The starting design was an antibody Fv that sat with both chains against the strands and loops of a fimbrial assembly protein from Burkholderia sp. Bp8963. All structures and binding changes here came from computation, not experiment.

Target sequence: MYVSKPDGSTWYGTVELDAEDYTQQKFIKTLPVRVWTKRPDFNVMLMQPLKLSNGNYEMTHAKVALTSNAGDAEIAQGAPRKVTQVKLGSDGYDEVHNLKISVDVPIRQGAVSTNGSYSGGLVLMFEPAASAGGDTLPERGEPPFGK

Starting Fv: VH: EVQLVESGGGLIQPGGSLRLSCVVSGFTVSDHYMSWIRQAPGKGLEWVSVILTDDFALYADSVKGRFTISRDSSQNTLYLQMNSLRAEDTAVYYCARFLDKGLAWGQGTLVTVSS VL: DIQMTQSPSPLSASVGDRVTITCQASQDVGDDLNWYQQKPGKAPKLLIHDADNLEAGVPSRFSGSGSGTDFTFTISSLQPEDIATYYCQQDLYLPLTFGGGTKVEIK

The predicted pose of the binder on its target:
């Protein structure tokens, strides 16, 4: 298994989410991710909830999804999501997927402004499928976002 | 019969350049993942680079930015362009083909980087 | 990167001895572990693929076992022609990674 940016370089560093539109109520980012696997299936999971905070408020409705040739897969904390790669090479499977991140601006409560700089960490685990001859549970394989 | 034959090794000064070749037979070079693996004298095996069927290439950190893996399907040949050579690049360089079940190896070509 | 640790290195034994080499992966590699023999001045030769499957033409005195992180390579009765360095290698992850090698010598 190998997980990288599409050009083969190392994982993403600090990433800024962009406003979806001029209302600035939703912030989104799409990050292309290349995944090589020996077998067609791999698992992806959030290792911790995605939380973006300015110290007083947290962004709401955080969503992480992986879009691939097999369709969209929403990724939840603590629950591995199976993704099937369909681009067959002679020696493995290798596709570029889109990692989609979205959050909503929090609702103001009281006199405290929701303005400010929001930040947090995104931590993902990618695991290859077990081999046909073994009952194995792969450890954390690739560097997570925000590690 | 599957064969991999490396050539282009030799003695070169630090900072110099060499291009290694691997002529393959019994299969088409573009149909398989191909790799370069090196072995310094008296040392173990070290992966150098791999090229995938879509020409996407990966490199060991020790050679990234200095070495380039490529191939020419019309000549059924794999290449390793080595630039800015250093003494620690001294090794036997093996061409290897990925199999479902391990690697198939050439006989190697010696690169010596010395003043 | 998956680190592969072999032991012992080196190893001396007599003809007819049972030789055991171990390989430990830093992460679970399932059964995706191969064993190679390298004789002096020669390229490595694949002996065992996927932990325990002998390549065609490899003598039956060679065997492999294990899964996950711990693997064993065995020569049941060491022969003079088995003088070589033995390497384990995983192919579940890229980059492919090798053990440090075990040089087998005859006393």
């Amino acid at each position: 298994m190998y997980v990288s940016k599409p050009d083969g370089s190392t994982w993403y560093g600090t990433v800024e989410l962009d406003a979806e539109d001029y209302t600035q109520q939703k912030f989104i980012k799409t990050l292309p991710v290349r995944v090589w696997t020996k077998r067609p299936d791999f698992n992806v999971m959030l290792m911790q909830p995605l939380k973006l905070s300015n110290g007083n408020y947290e962004m709401t409705h955080a969503k992480v999804a992986l879009t691939s040739n097999a369709g969209d897969a929403e990724i939840a904390q603590g629950a591995p999501r199976k993704v099937t790669q369909v681009k067959l090479g002679s020696d493995g499977y290798d596709e570029v997927h889109n990692l989609k991140i979205s959050v909503d601006v929090p609702i103001r409560q009281g006199a405290v402004s929701t303005n400010g700089s929001y930040s947090g960490g995104l931590v993902l685990m990618f695991e290859p499928a077990a081999s046909a001859g073994g009952d194995t549970l792969p450890e954390r394989g690739e560097p997570p976002f925000g590690k | 019969e599957v064969q991999l034959v490396e050539s282009g090794g030799g003695l070169i000064q630090p900072g110099g350049s060499l291009r290694l070749s691997c002529v393959v037979s019994g299969f088409t070079v573009s149909d398989h993942y191909m790799s370069w693996i090196r072995q310094a004298p008296g040392k173990g095996l070290e992966w150098v680079s791999v090229i995938l069927t879509d020409d996407f290439a990966l490199y060991a950190d020790s050679v990234k930015g200095r070495f380039t893996i490529s191939r020419d399907s019309s000549q059924n040949t794999l290449y390793l362009q080595m630039n800015s050579l250093r003494a620690e690049d001294t090794a036997v360089y093996y061409c290897a083909r990925f199999l479902d079940k391990g690697l198939a190896w050439g006989q190697g070509t010696l690169v010596t980087v010395s003043s | 990167d998956i680190q592969m640790t072999q032991s012992p290195s080196p190893l001396s034994a007599s003809v007819g001895d049972r030789v055991t080499i171990t390989c430990q992966a830093s992460q679970d590699v399932g059964d995706d572990l191969n064993w190679y023999q390298q004789k002096p001045g020669k390229a490595p030769k694949l002996l065992i693929h996927d932990a325990d499957n002998l390549e065609a033409g490899v003598p039956s005195r060679f065997s492999g076992s294990g899964s996950g992180t711990d693997f064993t390579f065995t020569i049941s009765s060491l022969q003079p022609e088995d003088i070589a360095t033995y390497y384990c290698q995983q192919d579940l992850y890229l980059p492919l990674t090798f053990g440090g090698g075990t040089k087998v010598e005859i006393k």

H: and L: mark heavy- and light-chain residues, numbered sequentially along each chain rather than by an antibody scheme. Residues without a prefix belong to the target.

On the heavy side, H:Y33 lay against W36 and D91, H:D54 formed a salt bridge with R34, H:F56 covered D7, G8 and R34, and H:L58 touched Y2. On the light side, L:D32 paired with K38 and R39, and L:D91 with K38. CDR-L3 held the target's N-terminus through backbone hydrogen bonds from L:L92 and L:L94 to M1. Each candidate was built on and compared with the template, meaning the best design up to that point.

## Candidate 1: position H:52

With H:L52F in CDR-H2, predicted affinity rose. The leucine had only grazed R34, W36 and D94, whereas the phenylalanine settled against W36 and D94. A broad, flat ring probably filled the space beside the tryptophan better. Elsewhere, H:Y33 lost its hydrogen bond to W36, and L:D91 packed against K38. This became the template.

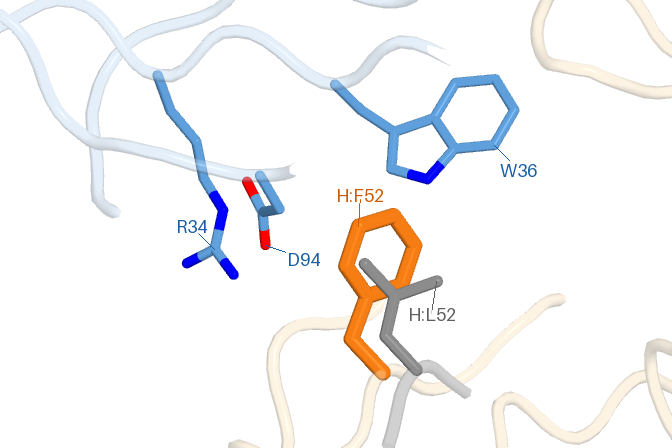
H:L52F beside R34, W36 and D94, with the old side chain in gray, the new one in orange and target residues in blue. Each close-up shows one of several predicted models, with close polar atoms joined by dashes; some don't hold up in repeat predictions, and the text doesn't count them.

## Candidate 2: positions L:32 and L:91

L:D32K + L:D91A was predicted to be severely damaging, and the model could not place the Fv reliably. Both aspartates had formed salt bridges with K38, and L:D32 also with R39. Removing both acids and pointing a lysine at this basic patch plausibly turned attraction into repulsion.

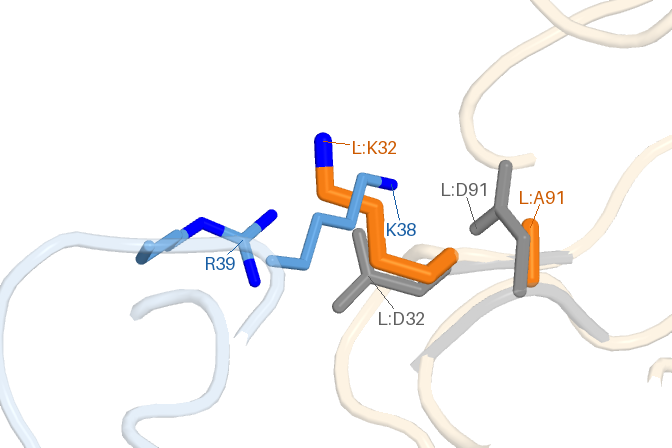
L:D32K + L:D91A near K38 and R39, overlaid on the template's pose.

## Candidate 3: positions L:30 and L:94

Predicted affinity was lower for L:G30E + L:L94G. In CDR-L1, where glycine had just brushed S131, the glutamate gained a salt bridge with R39, contact with A130 and a hydrogen bond to the S131 backbone. In CDR-L3, glycine kept the backbone bond to M1 but gave up leucine's packing on Y2 and W36, and the pose shifted. The lost hydrophobic contact may have outweighed the polar gains.

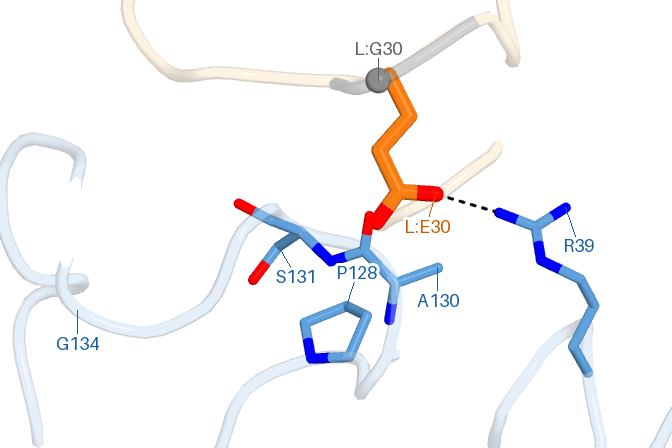
L:G30E among R39, P128, A130, S131 and G134.

## Candidate 4: positions L:92 and L:94

L:L92D + L:L94K made the Fv less likely to bind, by the model. The aspartate preserved leucine's contacts with M1 and P128. The lysine kept M1 and W36 and reached the target's D91 for a salt bridge, but lost Y2. The Fv also moved, rearranging heavy-chain hydrogen bonds. Charged groups are costly to bury, which could explain a penalty at either position.

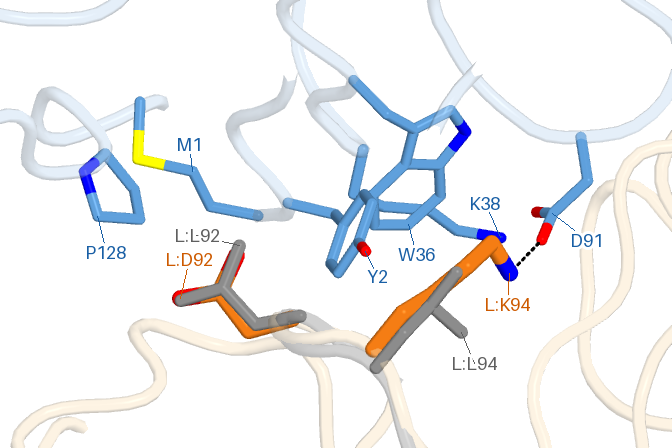
L:L92D + L:L94K with M1, Y2, W36, K38, D91 and P128, the old binder overlaid on the new pose.

## Candidate 5: position H:98

H:F98W in CDR-H3 left predicted binding essentially unchanged. Phenylalanine had rested on the target's D91, and tryptophan reached W36 as well. There was apparently room for the larger ring, but the added contact brought no clear benefit and the template stayed as it was.

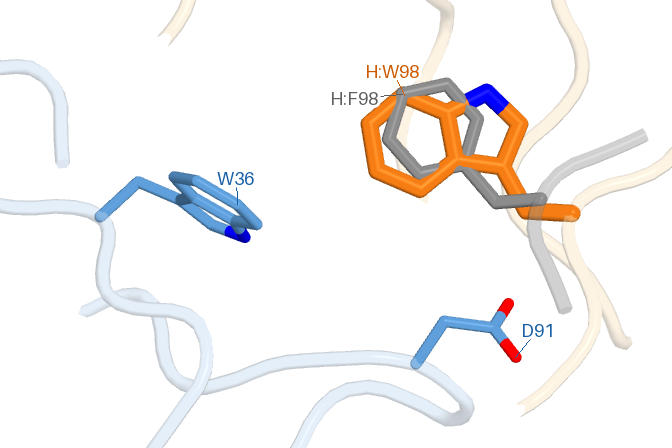
H:F98W next to W36 and D91.

## Candidate 6: positions H:52 and L:30

Predicted affinity fell with H:F52S + L:G30N. Serine lost the ring's packing on W36 and scarcely reached D94. Asparagine added a hydrogen bond to the A129 backbone and contact with A130. Given candidate 1, the missing ring was the likelier cause, although the mutations were not separated.

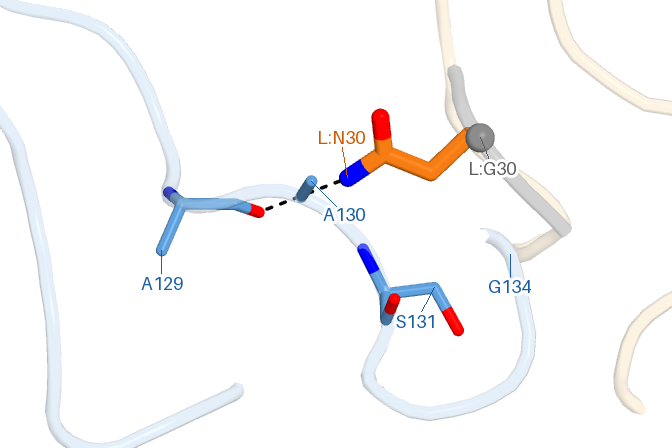
L:G30N alongside A129, A130, S131 and G134.

## Candidate 7: positions H:33 and L:93

For H:Y33W + L:Y93F, predicted binding was reduced. In CDR-H1, tryptophan still lay against W36 and D91 but lost tyrosine's hydrogen bond to the D91 backbone, and H:F52 came off D94. In CDR-L3, phenylalanine met M1 and P128 just as tyrosine had. The contacts therefore suggested that the bulkier ring at H:33 disturbed its surroundings.

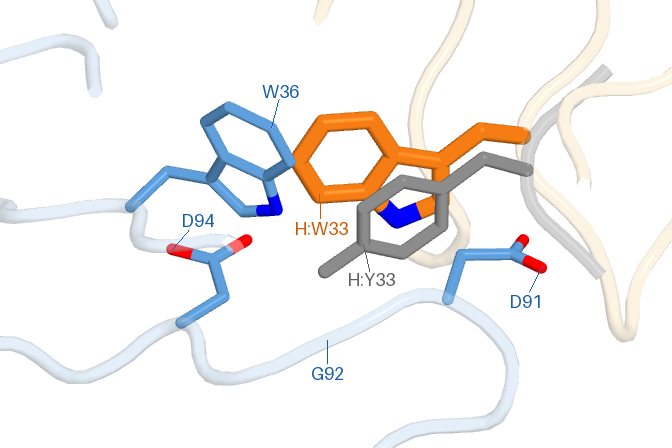
H:Y33W with W36, D91, G92 and D94.

## Candidate 8: positions L:27 and L:94

The pair L:Q27M + L:L94P was predicted to be damaging. Neither residue at L:27 made lasting contact with the target. Proline at L:94 touched M1 and W36 but lost Y2 and the backbone bond to M1, as expected of a residue with no amide hydrogen to donate. The pose shifted and H:F52 left D94, and new heavy-chain contacts with W36 and D91 apparently did not compensate.

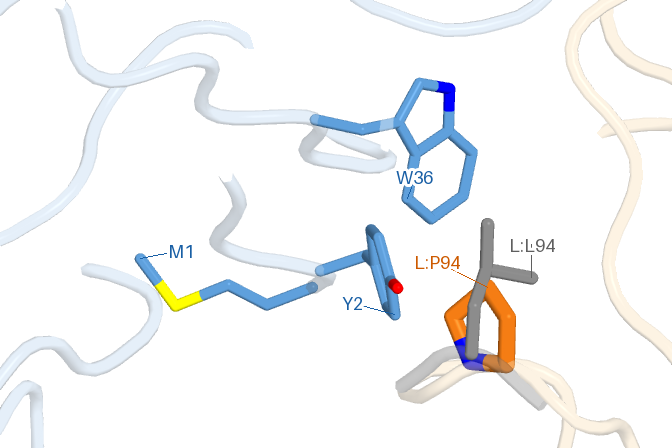
L:L94P facing M1, Y2 and W36.

## Candidate 9: position H:52

H:F52Y sent predicted affinity down sharply, and no dependable pose emerged. Only a hydroxyl had been added to the ring that fitted against W36 and D94. It may have been crowded or buried without a partner, but there were no new contacts to confirm this.

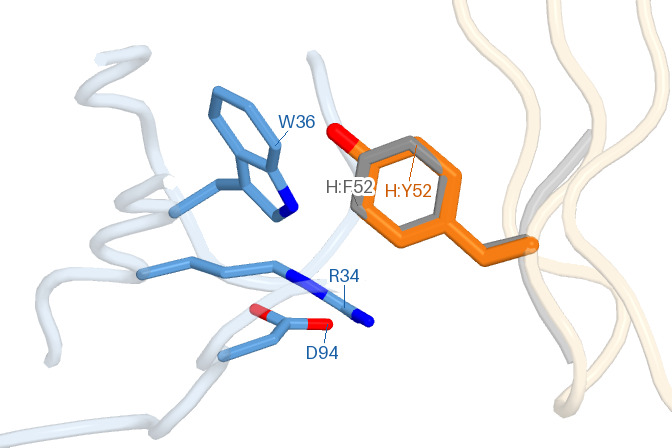
H:F52Y near R34, W36 and D94, superimposed on the template's pose.

## Candidate 10: positions L:32 and L:91

By the model, L:D32S + L:D91Y was far less likely to bind, and its placement was uncertain. The acids facing K38 and R39 were gone again, this time without an added positive charge. Losing the salt bridges could account for both this result and candidate 2, though tyrosine's bulk may have contributed here.

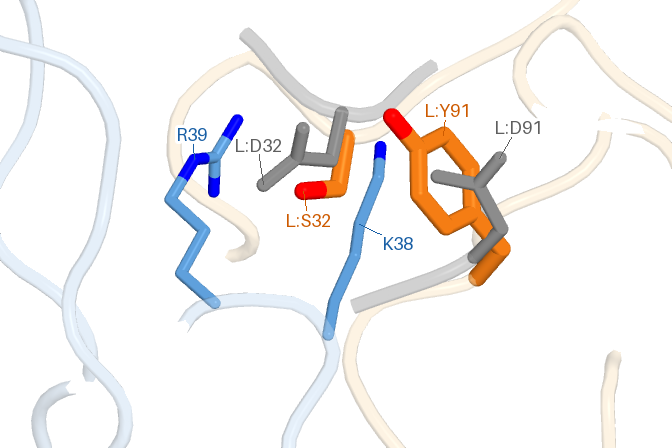
L:D32S + L:D91Y near K38 and R39, superimposed on the template's pose.

## Candidate 11: positions H:52 and L:93

Predicted affinity was much lower with H:F52R + L:Y93L, which gave no trustworthy complex. Arginine replaced the ring beside W36, bringing a positive charge near R34, while leucine replaced the aromatic that had covered M1 and P128. Either change could have been responsible.

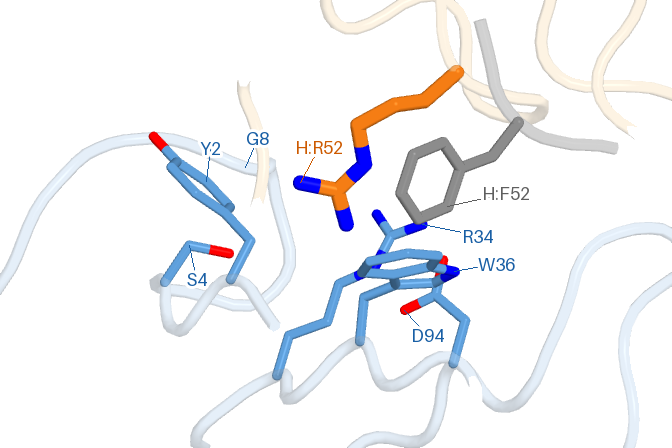
H:F52R among Y2, S4, G8, R34, W36 and D94.

## Candidate 12: positions H:31 and H:52

H:D31W + H:F52R also greatly reduced predicted binding, leaving the pose unresolved. H:D31 in CDR-H1 had bonded to S90 through its backbone, which tryptophan could in principle also do. Arginine at H:52, shared with candidate 11, was the stronger suspect despite the nearby acidic D94.

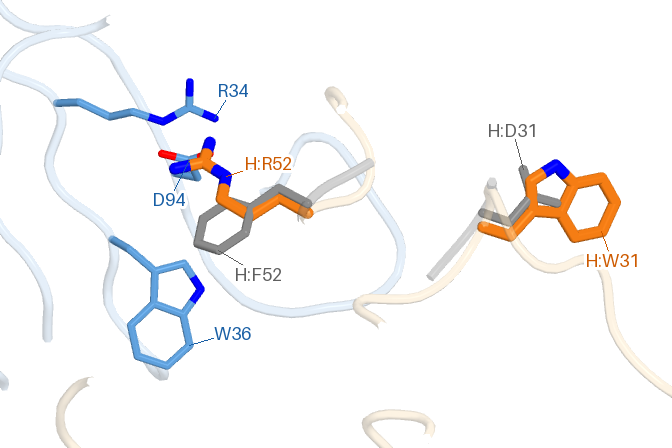
H:D31W + H:F52R laid onto the template's pose, with R34, W36 and D94.

## Candidate 13: positions L:30 and L:94

L:G30F + L:L94I was predicted to be advantageous. Phenylalanine packed against P128 and A129, a nonpolar surface that glycine had left unused. Isoleucine retained leucine's backbone bond to M1 and its contacts with Y2 and W36. Meanwhile, H:Y33 left W36 and moved its backbone bond from D91 to S90, replacing that of H:D31, as H:F98 reached W36 and H:L99 reached D91. The new ring was a plausible source of the gain, but neither mutation was tried alone. Both joined H:L52F in the template.

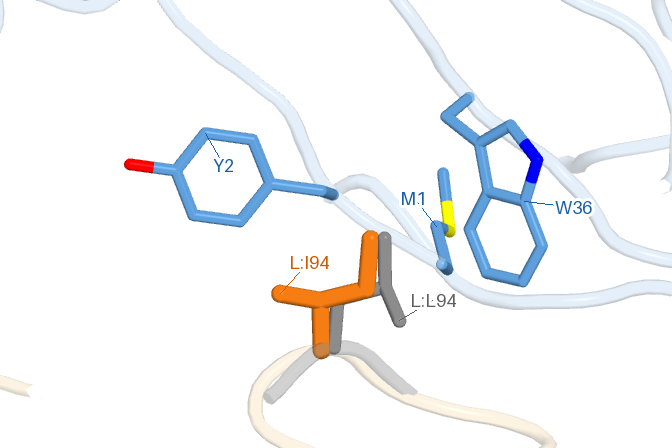
L:L94I facing M1, Y2 and W36.

## Candidate 14: positions H:58 and H:101

Predicted binding improved with H:L58I + H:K101D. Isoleucine in CDR-H2 touched Y2 as leucine had, and nearby H:F56 now reached Y2 too. Neither residue at H:101 in CDR-H3 contacted the target consistently. Closer packing around Y2, or one less positive charge facing a partly basic site, might have helped, but the contacts did not settle it. Both mutations were kept.

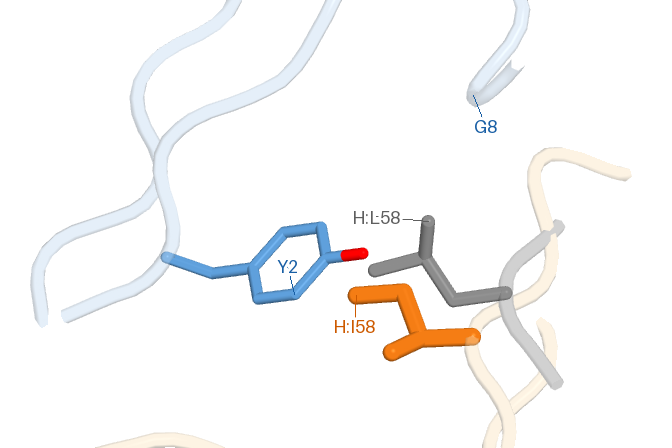
H:L58I beside Y2 and G8.

## What the predictions favor

The best design was candidate 14, carrying H:L52F + H:L58I + H:K101D + L:G30F + L:L94I. Its interface was modelled with confidence, and its predicted affinity was far higher than at the start.

Final Fv: VH: EVQLVESGGGLIQPGGSLRLSCVVSGFTVSDHYMSWIRQAPGKGLEWVSVIFTDDFAIYADSVKGRFTISRDSSQNTLYLQMNSLRAEDTAVYYCARFLDDGLAWGQGTLVTVSS VL: DIQMTQSPSPLSASVGDRVTITCQASQDVFDDLNWYQQKPGKAPKLLIHDADNLEAGVPSRFSGSGSGTDFTFTISSLQPEDIATYYCQQDLYIPLTFGGGTKVEIK

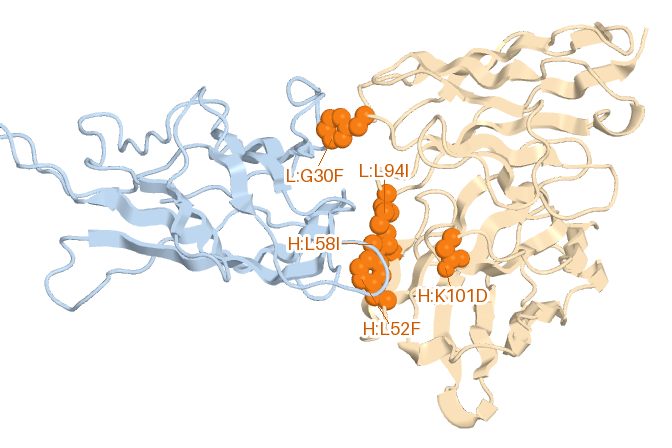
The whole final complex, with the target in pale blue, the binder in pale orange and side chains that differ from the start as orange spheres.

The predictions favored acids opposite K38 and R39, supplied by L:D32 and L:D91 and joined at K38 by L:D50 in the final model. H:D54 likewise stayed paired with R34. Beside W36 they favored phenylalanine at H:52, where leucine and tyrosine each did worse, as did the pairs containing serine or arginine.

Around M1 and Y2, the preferred pattern was intact CDR-L3 backbone bonds and branched hydrophobic residues at L:94 and H:58. The best design also had aromatics at L:30 and L:93 over P128, and H:Y33 along the G89 to D91 loop, while H:98 tolerated either phenylalanine or tryptophan.

The changes to avoid were removing both light-chain aspartates at 32 and 91, replacing H:F52 with a polar or charged residue and, on evidence from paired mutations only, putting glycine, lysine or proline at L:94. No candidate that gained a salt bridge while giving up hydrophobic packing was predicted to bind better.